# Fitting a minibinder to a helix-turn-helix protein

How do you grip a surface where oily side chains lie right beside charged ones? This site, on a helix-turn-helix domain-containing protein from Alphaproteobacteria, mixes valines, leucines and aromatic rings with lysines, arginines and exposed backbone. A binder has to cover the nonpolar patches while leaving each polar group either a partner or access to water.

Target sequence: MDGAVARAVKLINDGALDAESVVSLAMRLGISSRHLARLFERYVGATPRQLAKTLRVQRAKRLLDAGGRTMTDIAFQAGFGSLRRFNAAFAEFYGRAPSSLRAKKNRG

Starting minibinder, 66 residues: MSEEEKKRFLSFNLVIFLMGFGESEEEVEEYVKKSSLKDIKERFKELLKEMPKYPLKRLRKYVYED

A model of the two together, with the target as the first chain:
């Protein structure tokens, strides 16, 4: 994986864009925000914010599947700033509400 | 985009996608190294069934392009 874009992805996966801007992230990486955007277009095919949203939804799905949490707890632990933002993003990706995908823990 | 470039693009994105679901980066990288472009496309098709409204048009284009 390319060094700068790989570092950015790992930082985003660890929550970097949950509270800070893309400009701030680029500064931590030692590059301009324009250069970061170009790298994301080339190697990811999405903006850093789009990737951050995707990773939050994936993290939320993992938390949902693990059980034992309220929807509010899932939303904030996944890195969303509100329950409403969580519900909107989840529905955008899965086409249905998080509660409709809540299943009892299944053992294979 | 050449077949080689498509494979690098899809391989990179498959690692990212599966890391997001908590899979080991090292294991996924080993898988993509051993896989053909066709194998990677088929894996993505399965993953996109799970997230049917995934909004990345460019990724989807390369996954479903012959």
């Amino acid at each position: 994986m390319d060094g700068a874009v790989a570092r950015a992805v790992k930082l985003i996966n660890d929550g970097a864009l949950d509270a800070e801007s893309v400009v701030s992230l680029a500064m931590r990486l030692g590059i301009s925000s324009r250069h970061l955007a170009r790298l994301f277009e080339r190697y990811v095919g999405a903006t850093p914010r789009q990737l951050a949203k995707t990773l939050r939804v994936q993290r939320a799905k993992r938390l949902l599947d693990a059980g034992g949490r309220t929807m509010t707890d899932i939303a904030f632990q996944a890195g969303f700033g509100s329950l409403r933002r969580f519900n909107a993003a989840f529905a955008e990706f899965y086409g249905r509400a998080p509660s409709s995908l809540r299943a009892k823990k299944n053992r294979g | 985009m050449s077949e080689e470039e498509k494979k690098r693009f899809l391989s990179f994105n498959l690692v990212i996608f599966l890391m997001g679901f908590g899979e080991s980066e090292e294991e996924v990288e080993e898988y993509v190294k051993k896989s053909s472009l066709k194998d990677i496309k088929e894996r993505f098709k399965e993953l996109l069934k799970e997230m049917p409204k995934y909004p990345l048009k460019r990724l989807r284009k390369y996954v479903y392009e012959d």

All structures and binding effects here are predicted in silico, not measured.

The starting binder lays its first helix across the site, with Phe9, Phe12, Val15 and Ile16 covering a patch that includes target Met1, Val9, Tyr43 and Val44. At the end of that helix, binder Phe21 meets target Gln58, Lys61 and Arg62. A binder loop, Met51 to Leu56, stretches from target Phe93 and Tyr94 to target Ala46.

Each variant makes substitutions in the best binder so far, the incumbent, and is compared with it.

## The loop beside target Phe93

What happens when K53G removes a side chain from the loop?

Result: Predicted binding is essentially unchanged, and the starting design stays. Binder Lys53 rests against target Phe93 and Gly95. Glycine gives up that packing but keeps the backbone-to-backbone hydrogen bond with Phe93, suggesting that the side chain adds little.

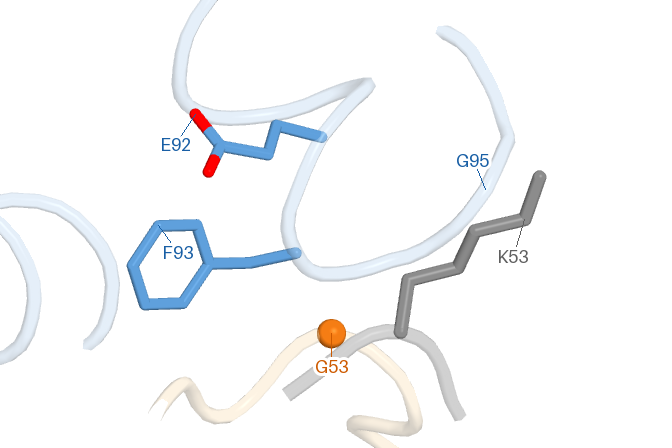
K53G beside target Glu92, Phe93 and Gly95, with the old side chain in gray, the new residue in orange and target residues in blue. The close-ups each come from a single predicted structure, whose polar contacts are dashed; a bond that most other predictions lack is treated as absent in the text.

How does the loop respond to P52L/K53H/Y54T?

Result: The variant underperforms in silico. Binder Leu52 still contacts target Tyr94 and adds a backbone hydrogen bond to target Phe93, but His53 keeps only its backbone bond. The threonine replacing binder Tyr54 loses contact with target Thr54 and merely grazes Phe93. Lost packing may be the cost, though no one substitution can be blamed.

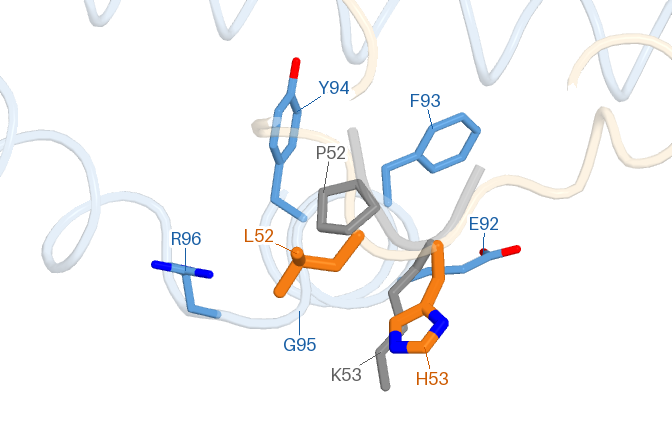
P52L and K53H near target Phe93, Tyr94 and Gly95.

What does Y54F, the removal of one hydroxyl, do?

Result: Predicted affinity falls. The binder's ring trades target Thr54 for target Phe93. Binder Phe17 picks up the Thr54 contact but loses its backbone hydrogen bond to target Gln58. The hydroxyl may help position the ring, even without an evident hydrogen bond to the target.

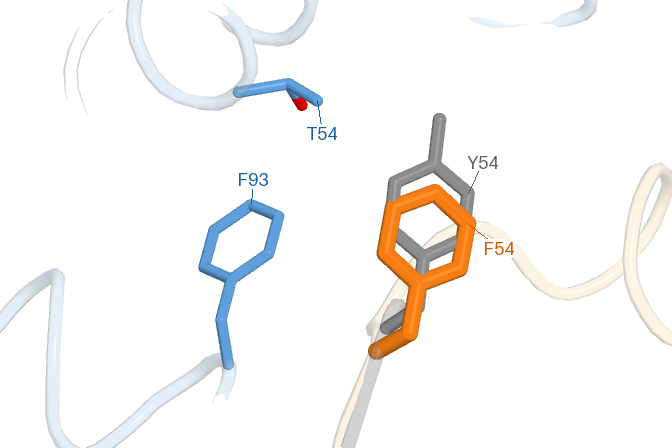
Y54F with target Thr54 and Phe93.

## The first helix and its surroundings

How does F9S/I16M/P55M fare?

Result: Predicted binding is greatly reduced, and the binder has no reliable placement on the target. In the incumbent, Phe9 covers target Tyr43, Val44 and Gly45, Ile16 meets target Val9, Val44 and Leu51, and Pro55 touches target Phe93. Exchanging a large ring for serine and two constrained residues for flexible methionines plausibly loosens several supports at once.

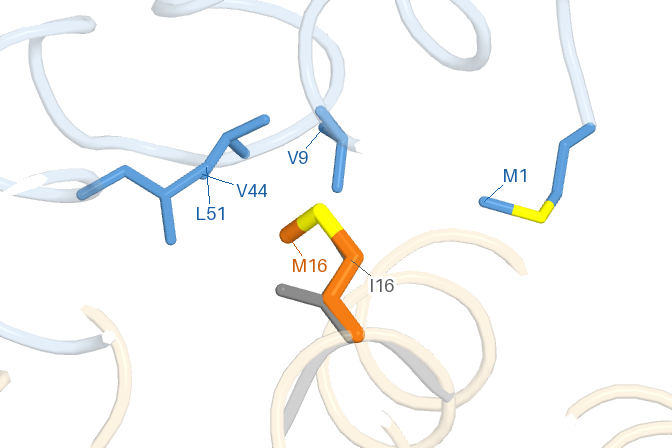
I16M, laid onto the incumbent's pose, with target Met1, Val9, Val44 and Leu51.

What if F21D puts a negative charge near target Lys61 and Arg62?

Result: The substitution is predicted to be damaging. Aspartate keeps the backbone hydrogen bond to target Arg62, but forms no salt bridge and loses the ring's packing against target Gln58 and Lys61. Long polar side chains have nonpolar stems, which here seem to suit a ring better than a short acid.

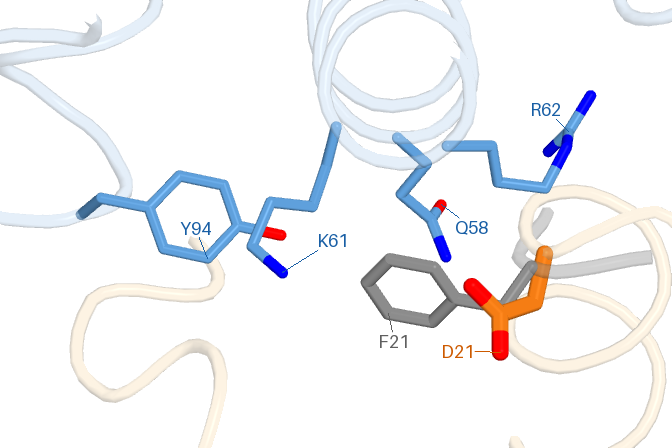
F21D among target Gln58, Lys61, Arg62 and Tyr94.

Does adding a hydroxyl through F12Y matter?

Result: It is predicted to be tolerated, but is not carried forward. Either ring lies against target Met1, Val5 and Tyr43, which probably explains the tie. Elsewhere, binder Asn13 gains a hydrogen bond to the backbone of target Val44, while binder Arg58 loses one to target Arg42.

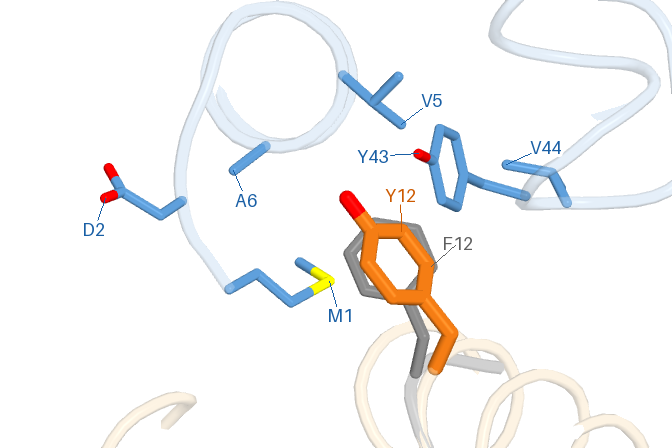
F12Y with target Met1, Val5 and Tyr43.

What comes of G20L/E50M/R58Y?

Result: Predicted affinity falls sharply, and the complex cannot be modelled with confidence. Binder Gly20 lies close to target Asn13, Leu55 and Gln58, where leucine may not fit. Binder Arg58 donates hydrogen bonds to the backbone of target Glu41 and Arg42, a role tyrosine would struggle to copy, while binder Glu50 only brushes target Tyr94. Their separate effects are unresolved.

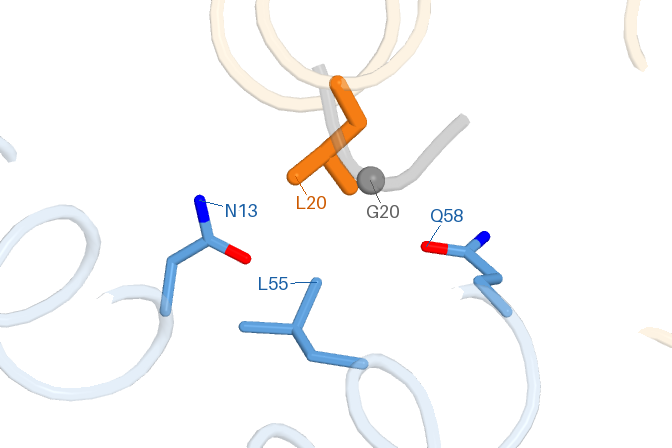
G20L near target Asn13, Leu55 and Gln58.

Where does V15A/F21H/E50H leave the design?

Result: It underperforms by a wide margin in silico. Shortening binder Val15 removes its contact with target Met1. Binder His21 still meets target Gln58, but lacks phenylalanine's contact with target Lys61 and backbone bond to Arg62. Position 50 stays at the fringe. The losses at 15 and 21 may add up.

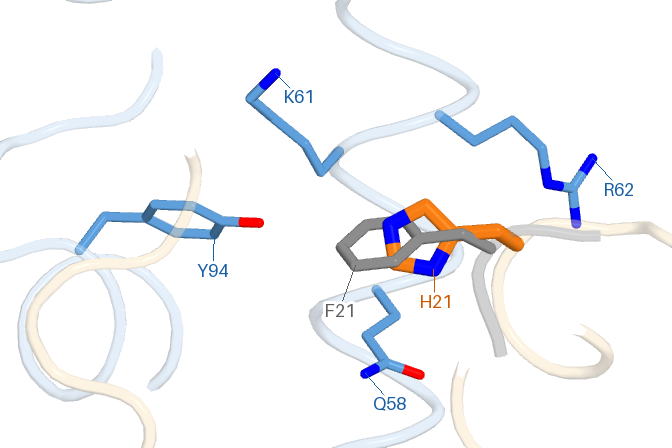
F21H with target Gln58, Lys61, Arg62 and Tyr94.

What happens when two charge reversals join the added hydroxyl in F12Y/E50K/K53E?

Result: The combination is predicted to be severely damaging. Binder Tyr12 adds a hydrogen bond to the backbone of target Asp2, Glu53 keeps its backbone bond to target Phe93, and Lys50 only skims target Tyr94. However, binder Asn13 loses its bond to target Tyr43 while gaining one to Val44, and binder Phe21 leaves target Lys61. Since F12Y alone is tolerated, suspicion falls on the charge reversals or the combination.

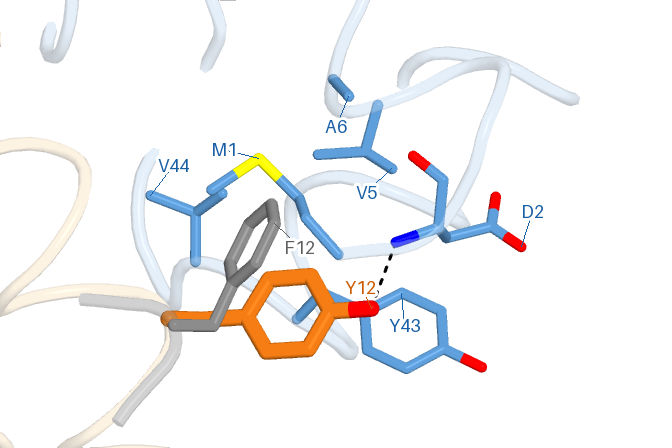
F12Y beside target Met1, Asp2, Val5 and Tyr43.

How does G20N/E50N/P52L compare?

Result: Predicted binding is reduced, despite new contacts. Binder Asn20 hydrogen-bonds to target Arg59 and the Leu55 backbone, Asn50 settles against target Tyr94, and Leu52 adds a backbone bond to target Phe93. Meanwhile, binder Phe17 loses its bond to target Gln58, and Phe21 its contact with target Lys61. Making room at position 20 may disturb these neighbors, though this variant cannot isolate that.

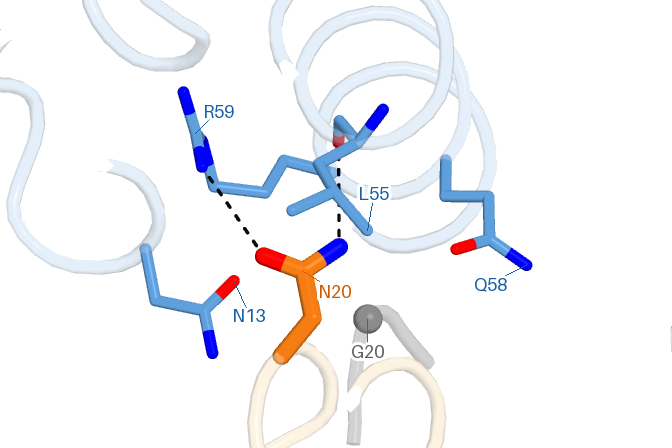
G20N with target Asn13, Leu55, Gln58 and Arg59.

What is the effect of G22H, just past the helix?

Result: Predicted affinity falls steeply. Both glycine and histidine make only glancing contact with target Arg62, so the contacts offer no explanation. Glycine readily adopts backbone angles that strain other residues, and this turn may need them.

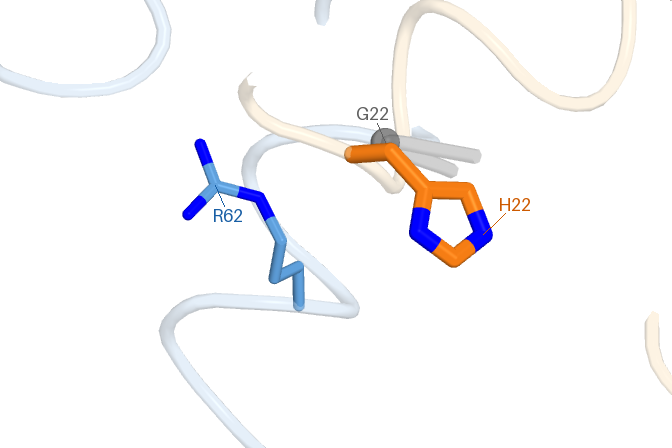
G22H beside target Arg62.

## The loop from target Ala46 to Phe93

What does L56Y do at the end of the loop?

Result: The variant strongly outperforms the starting design in silico and becomes the incumbent. Binder Leu56 contacts only target Ala46. Tyrosine keeps that contact, extends to target Thr54, and hydrogen-bonds to both Thr54 and the backbone of target Gln50. A long ring with a polar tip appears well matched to this mixed surface.

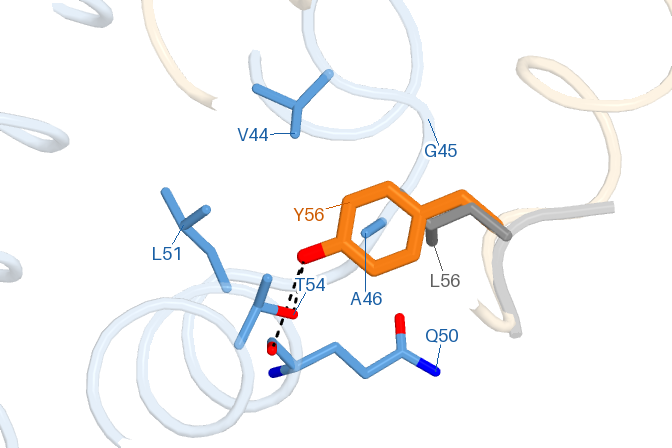
L56Y with target Ala46, Gln50 and Thr54.

With binder Tyr56 in place, how does K53G behave?

Result: Predicted binding is again about the same, so the incumbent stays. Packing against target Phe93 and Gly95 disappears while the backbone bond survives. Elsewhere, binder Glu29 gains a hydrogen bond to the backbone of target Met1.

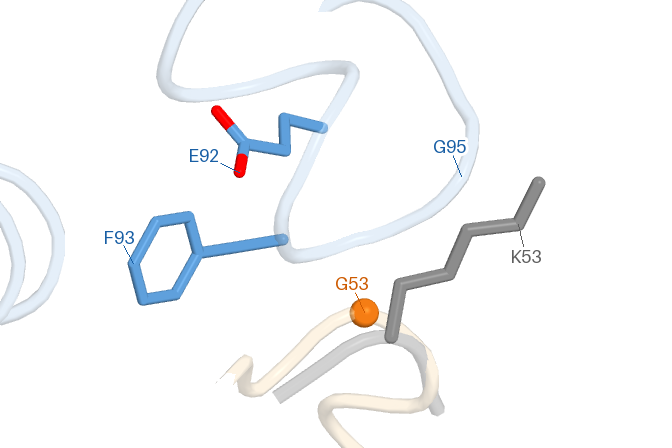
K53G near target Glu92, Phe93 and Gly95.

And what about the same substitution within K7Y/K53G/Y62I?

Result: The trio is predicted to be advantageous, and all three join L56Y in the new incumbent. Binder positions 7 and 62 have no persistent target contact before or after, and Gly53 keeps just its backbone bond. Binder Met19 now touches target Met1, and the Glu29 bond reappears. Because K53G alone is neutral, K7Y or Y62I may act indirectly, perhaps by adjusting the binder's helices.

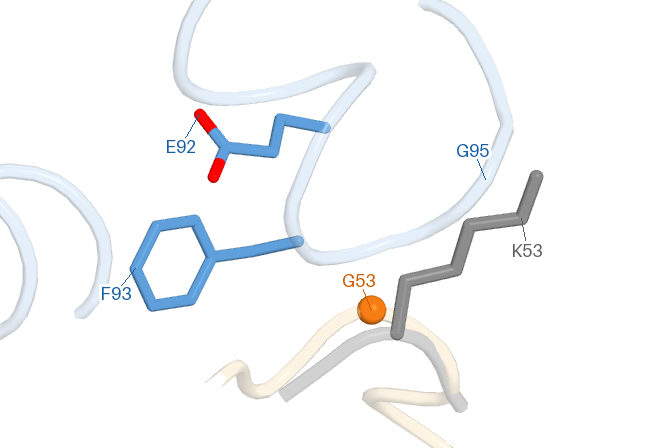
K53G, one of this variant's substitutions, with target Glu92, Phe93 and Gly95.

## Across the helix face, turn and loop

What does G22Y do in the turn after the first helix?

Result: Predicted binding is sharply reduced. Like glycine, tyrosine scarcely reaches target Arg62. Binder Met19 gains contacts with target Val9 and Asn13, while the binder's own Asn13 loses its bond to target Val44. Taken with G22H, this suggests a turn that needs glycine's flexibility or small size.

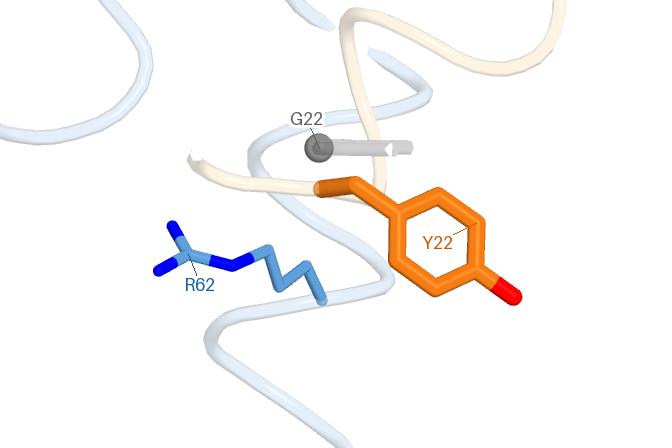
G22Y next to target Arg62.

What if N13I swaps a binder amide for a hydrocarbon?

Result: The swap is predicted to be highly damaging. Isoleucine still lies against target Val44, but its side chain cannot reproduce asparagine's hydrogen bonds to the backbone of target Tyr43 and Val44. Binder Val15 and Met19 also lose target Met1, and Phe21 loses target Lys61, suggesting that the amide helps align the whole helix.

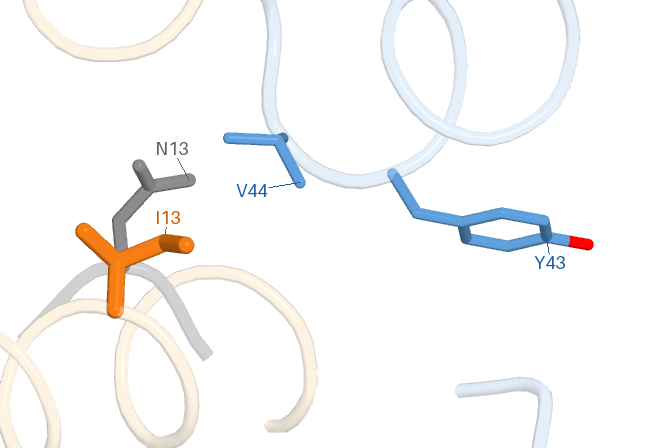
N13I with target Tyr43 and Val44.

How does the interface take I16W/P52K/Y54H?

Result: This variant underperforms the incumbent in silico. Where binder Ile16 now contacts just target Val9, tryptophan also reaches target Val44, Leu51, Thr54 and Leu55. In the binder loop, Lys52 exchanges packing against target Tyr94 for a backbone bond to Phe93, and His54 gives up tyrosine's close contact with target Thr54 and Phe93. Either the loop losses or the tryptophan's bulk could be responsible.

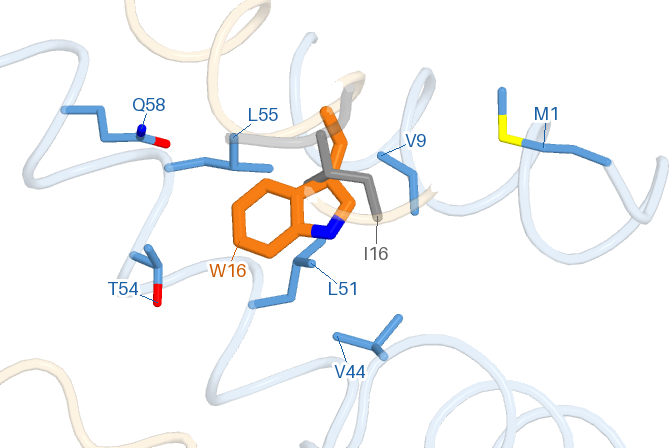
I16W among target Val9, Val44, Leu51, Thr54 and Leu55.

What happens when G53K restores the original lysine?

Result: Predicted binding is effectively unchanged, and glycine stays. Lysine recovers its contacts with target Phe93 and Gly95 and keeps the backbone bond. This supports the view that the gain from K7Y/K53G/Y62I does not depend on Gly53.

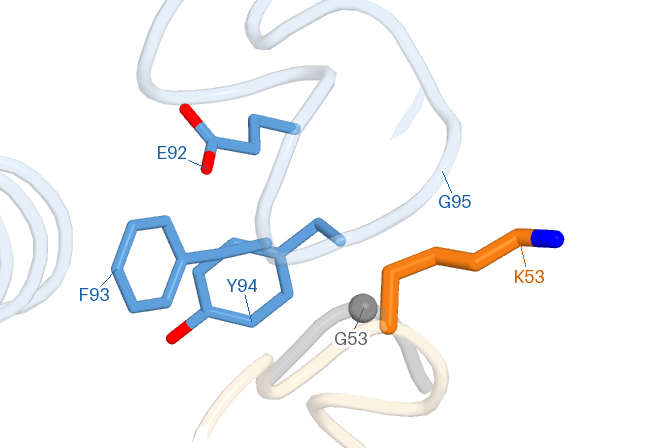
G53K with target Phe93, Tyr94 and Gly95.

How does G20Y fare on its own?

Result: Predicted affinity falls a long way. Where glycine makes only light contact, tyrosine presses against target Asn13, Leu55 and Gln58 and forms hydrogen bonds with target Asn13 and Arg62. Yet binder Phe17 loses its bond to target Gln58, and Phe21 its contact with target Lys61, just as in the variant containing G20N. A larger residue here seems to gain contacts by displacing more valuable ones.

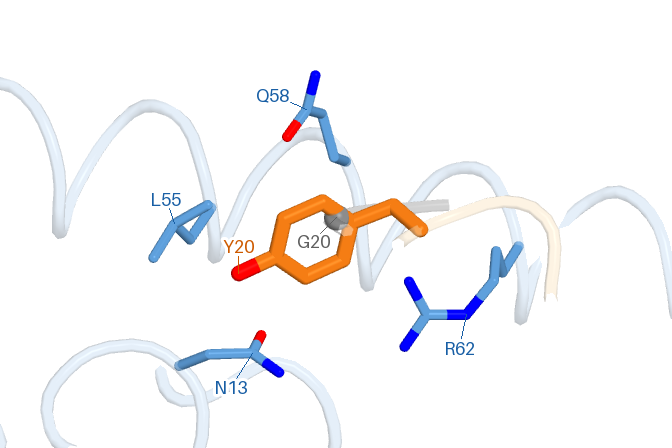
G20Y with target Asn13, Leu55, Gln58 and Arg62.

## The whole interface

The best design carries K7Y/K53G/L56Y/Y62I. It far outperforms the starting design in silico, and its interface is predicted with confidence.

Final sequence: MSEEEKYRFLSFNLVIFLMGFGESEEEVEEYVKKSSLKDIKERFKELLKEMPGYPYKRLRKIVYED

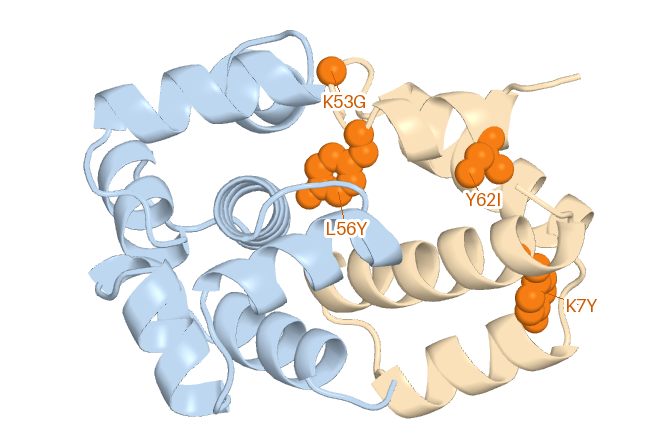
The final complex, with the target in pale blue, the binder in pale orange and side chains that differ from the start as orange spheres.

Along the binder's first helix, the predictions favor a nonpolar face around a polar anchor. Phe9, Phe12, Val15, Ile16 and Met19 cover the patch around target Met1, Val9, Tyr43 and Val44, and tyrosine is acceptable at 12. Binder Asn13 supplies an amide for the target backbone, while Phe21 lays a ring against target Gln58 and Lys61.

In the binder loop, the clearest preference is for tyrosine at 56, which in the final model contacts target Ala46 and Gln50 and hydrogen-bonds to target Thr54. Tyrosine is also favored at binder position 54, even over phenylalanine. Binder Met51, Pro52 and Pro55 cover target Phe93 and Tyr94, and nearby Glu50 forms a salt bridge with target Lys61. Position 53 appears to work through its backbone, accepting either glycine or lysine.

The predictions argue against enlarging binder Gly20 or Gly22, replacing the amide at 13 with a hydrocarbon, or trading the ring at 21 for a short acid. They favor side chains that reach additional target surface while leaving the existing backbone hydrogen bonds in place.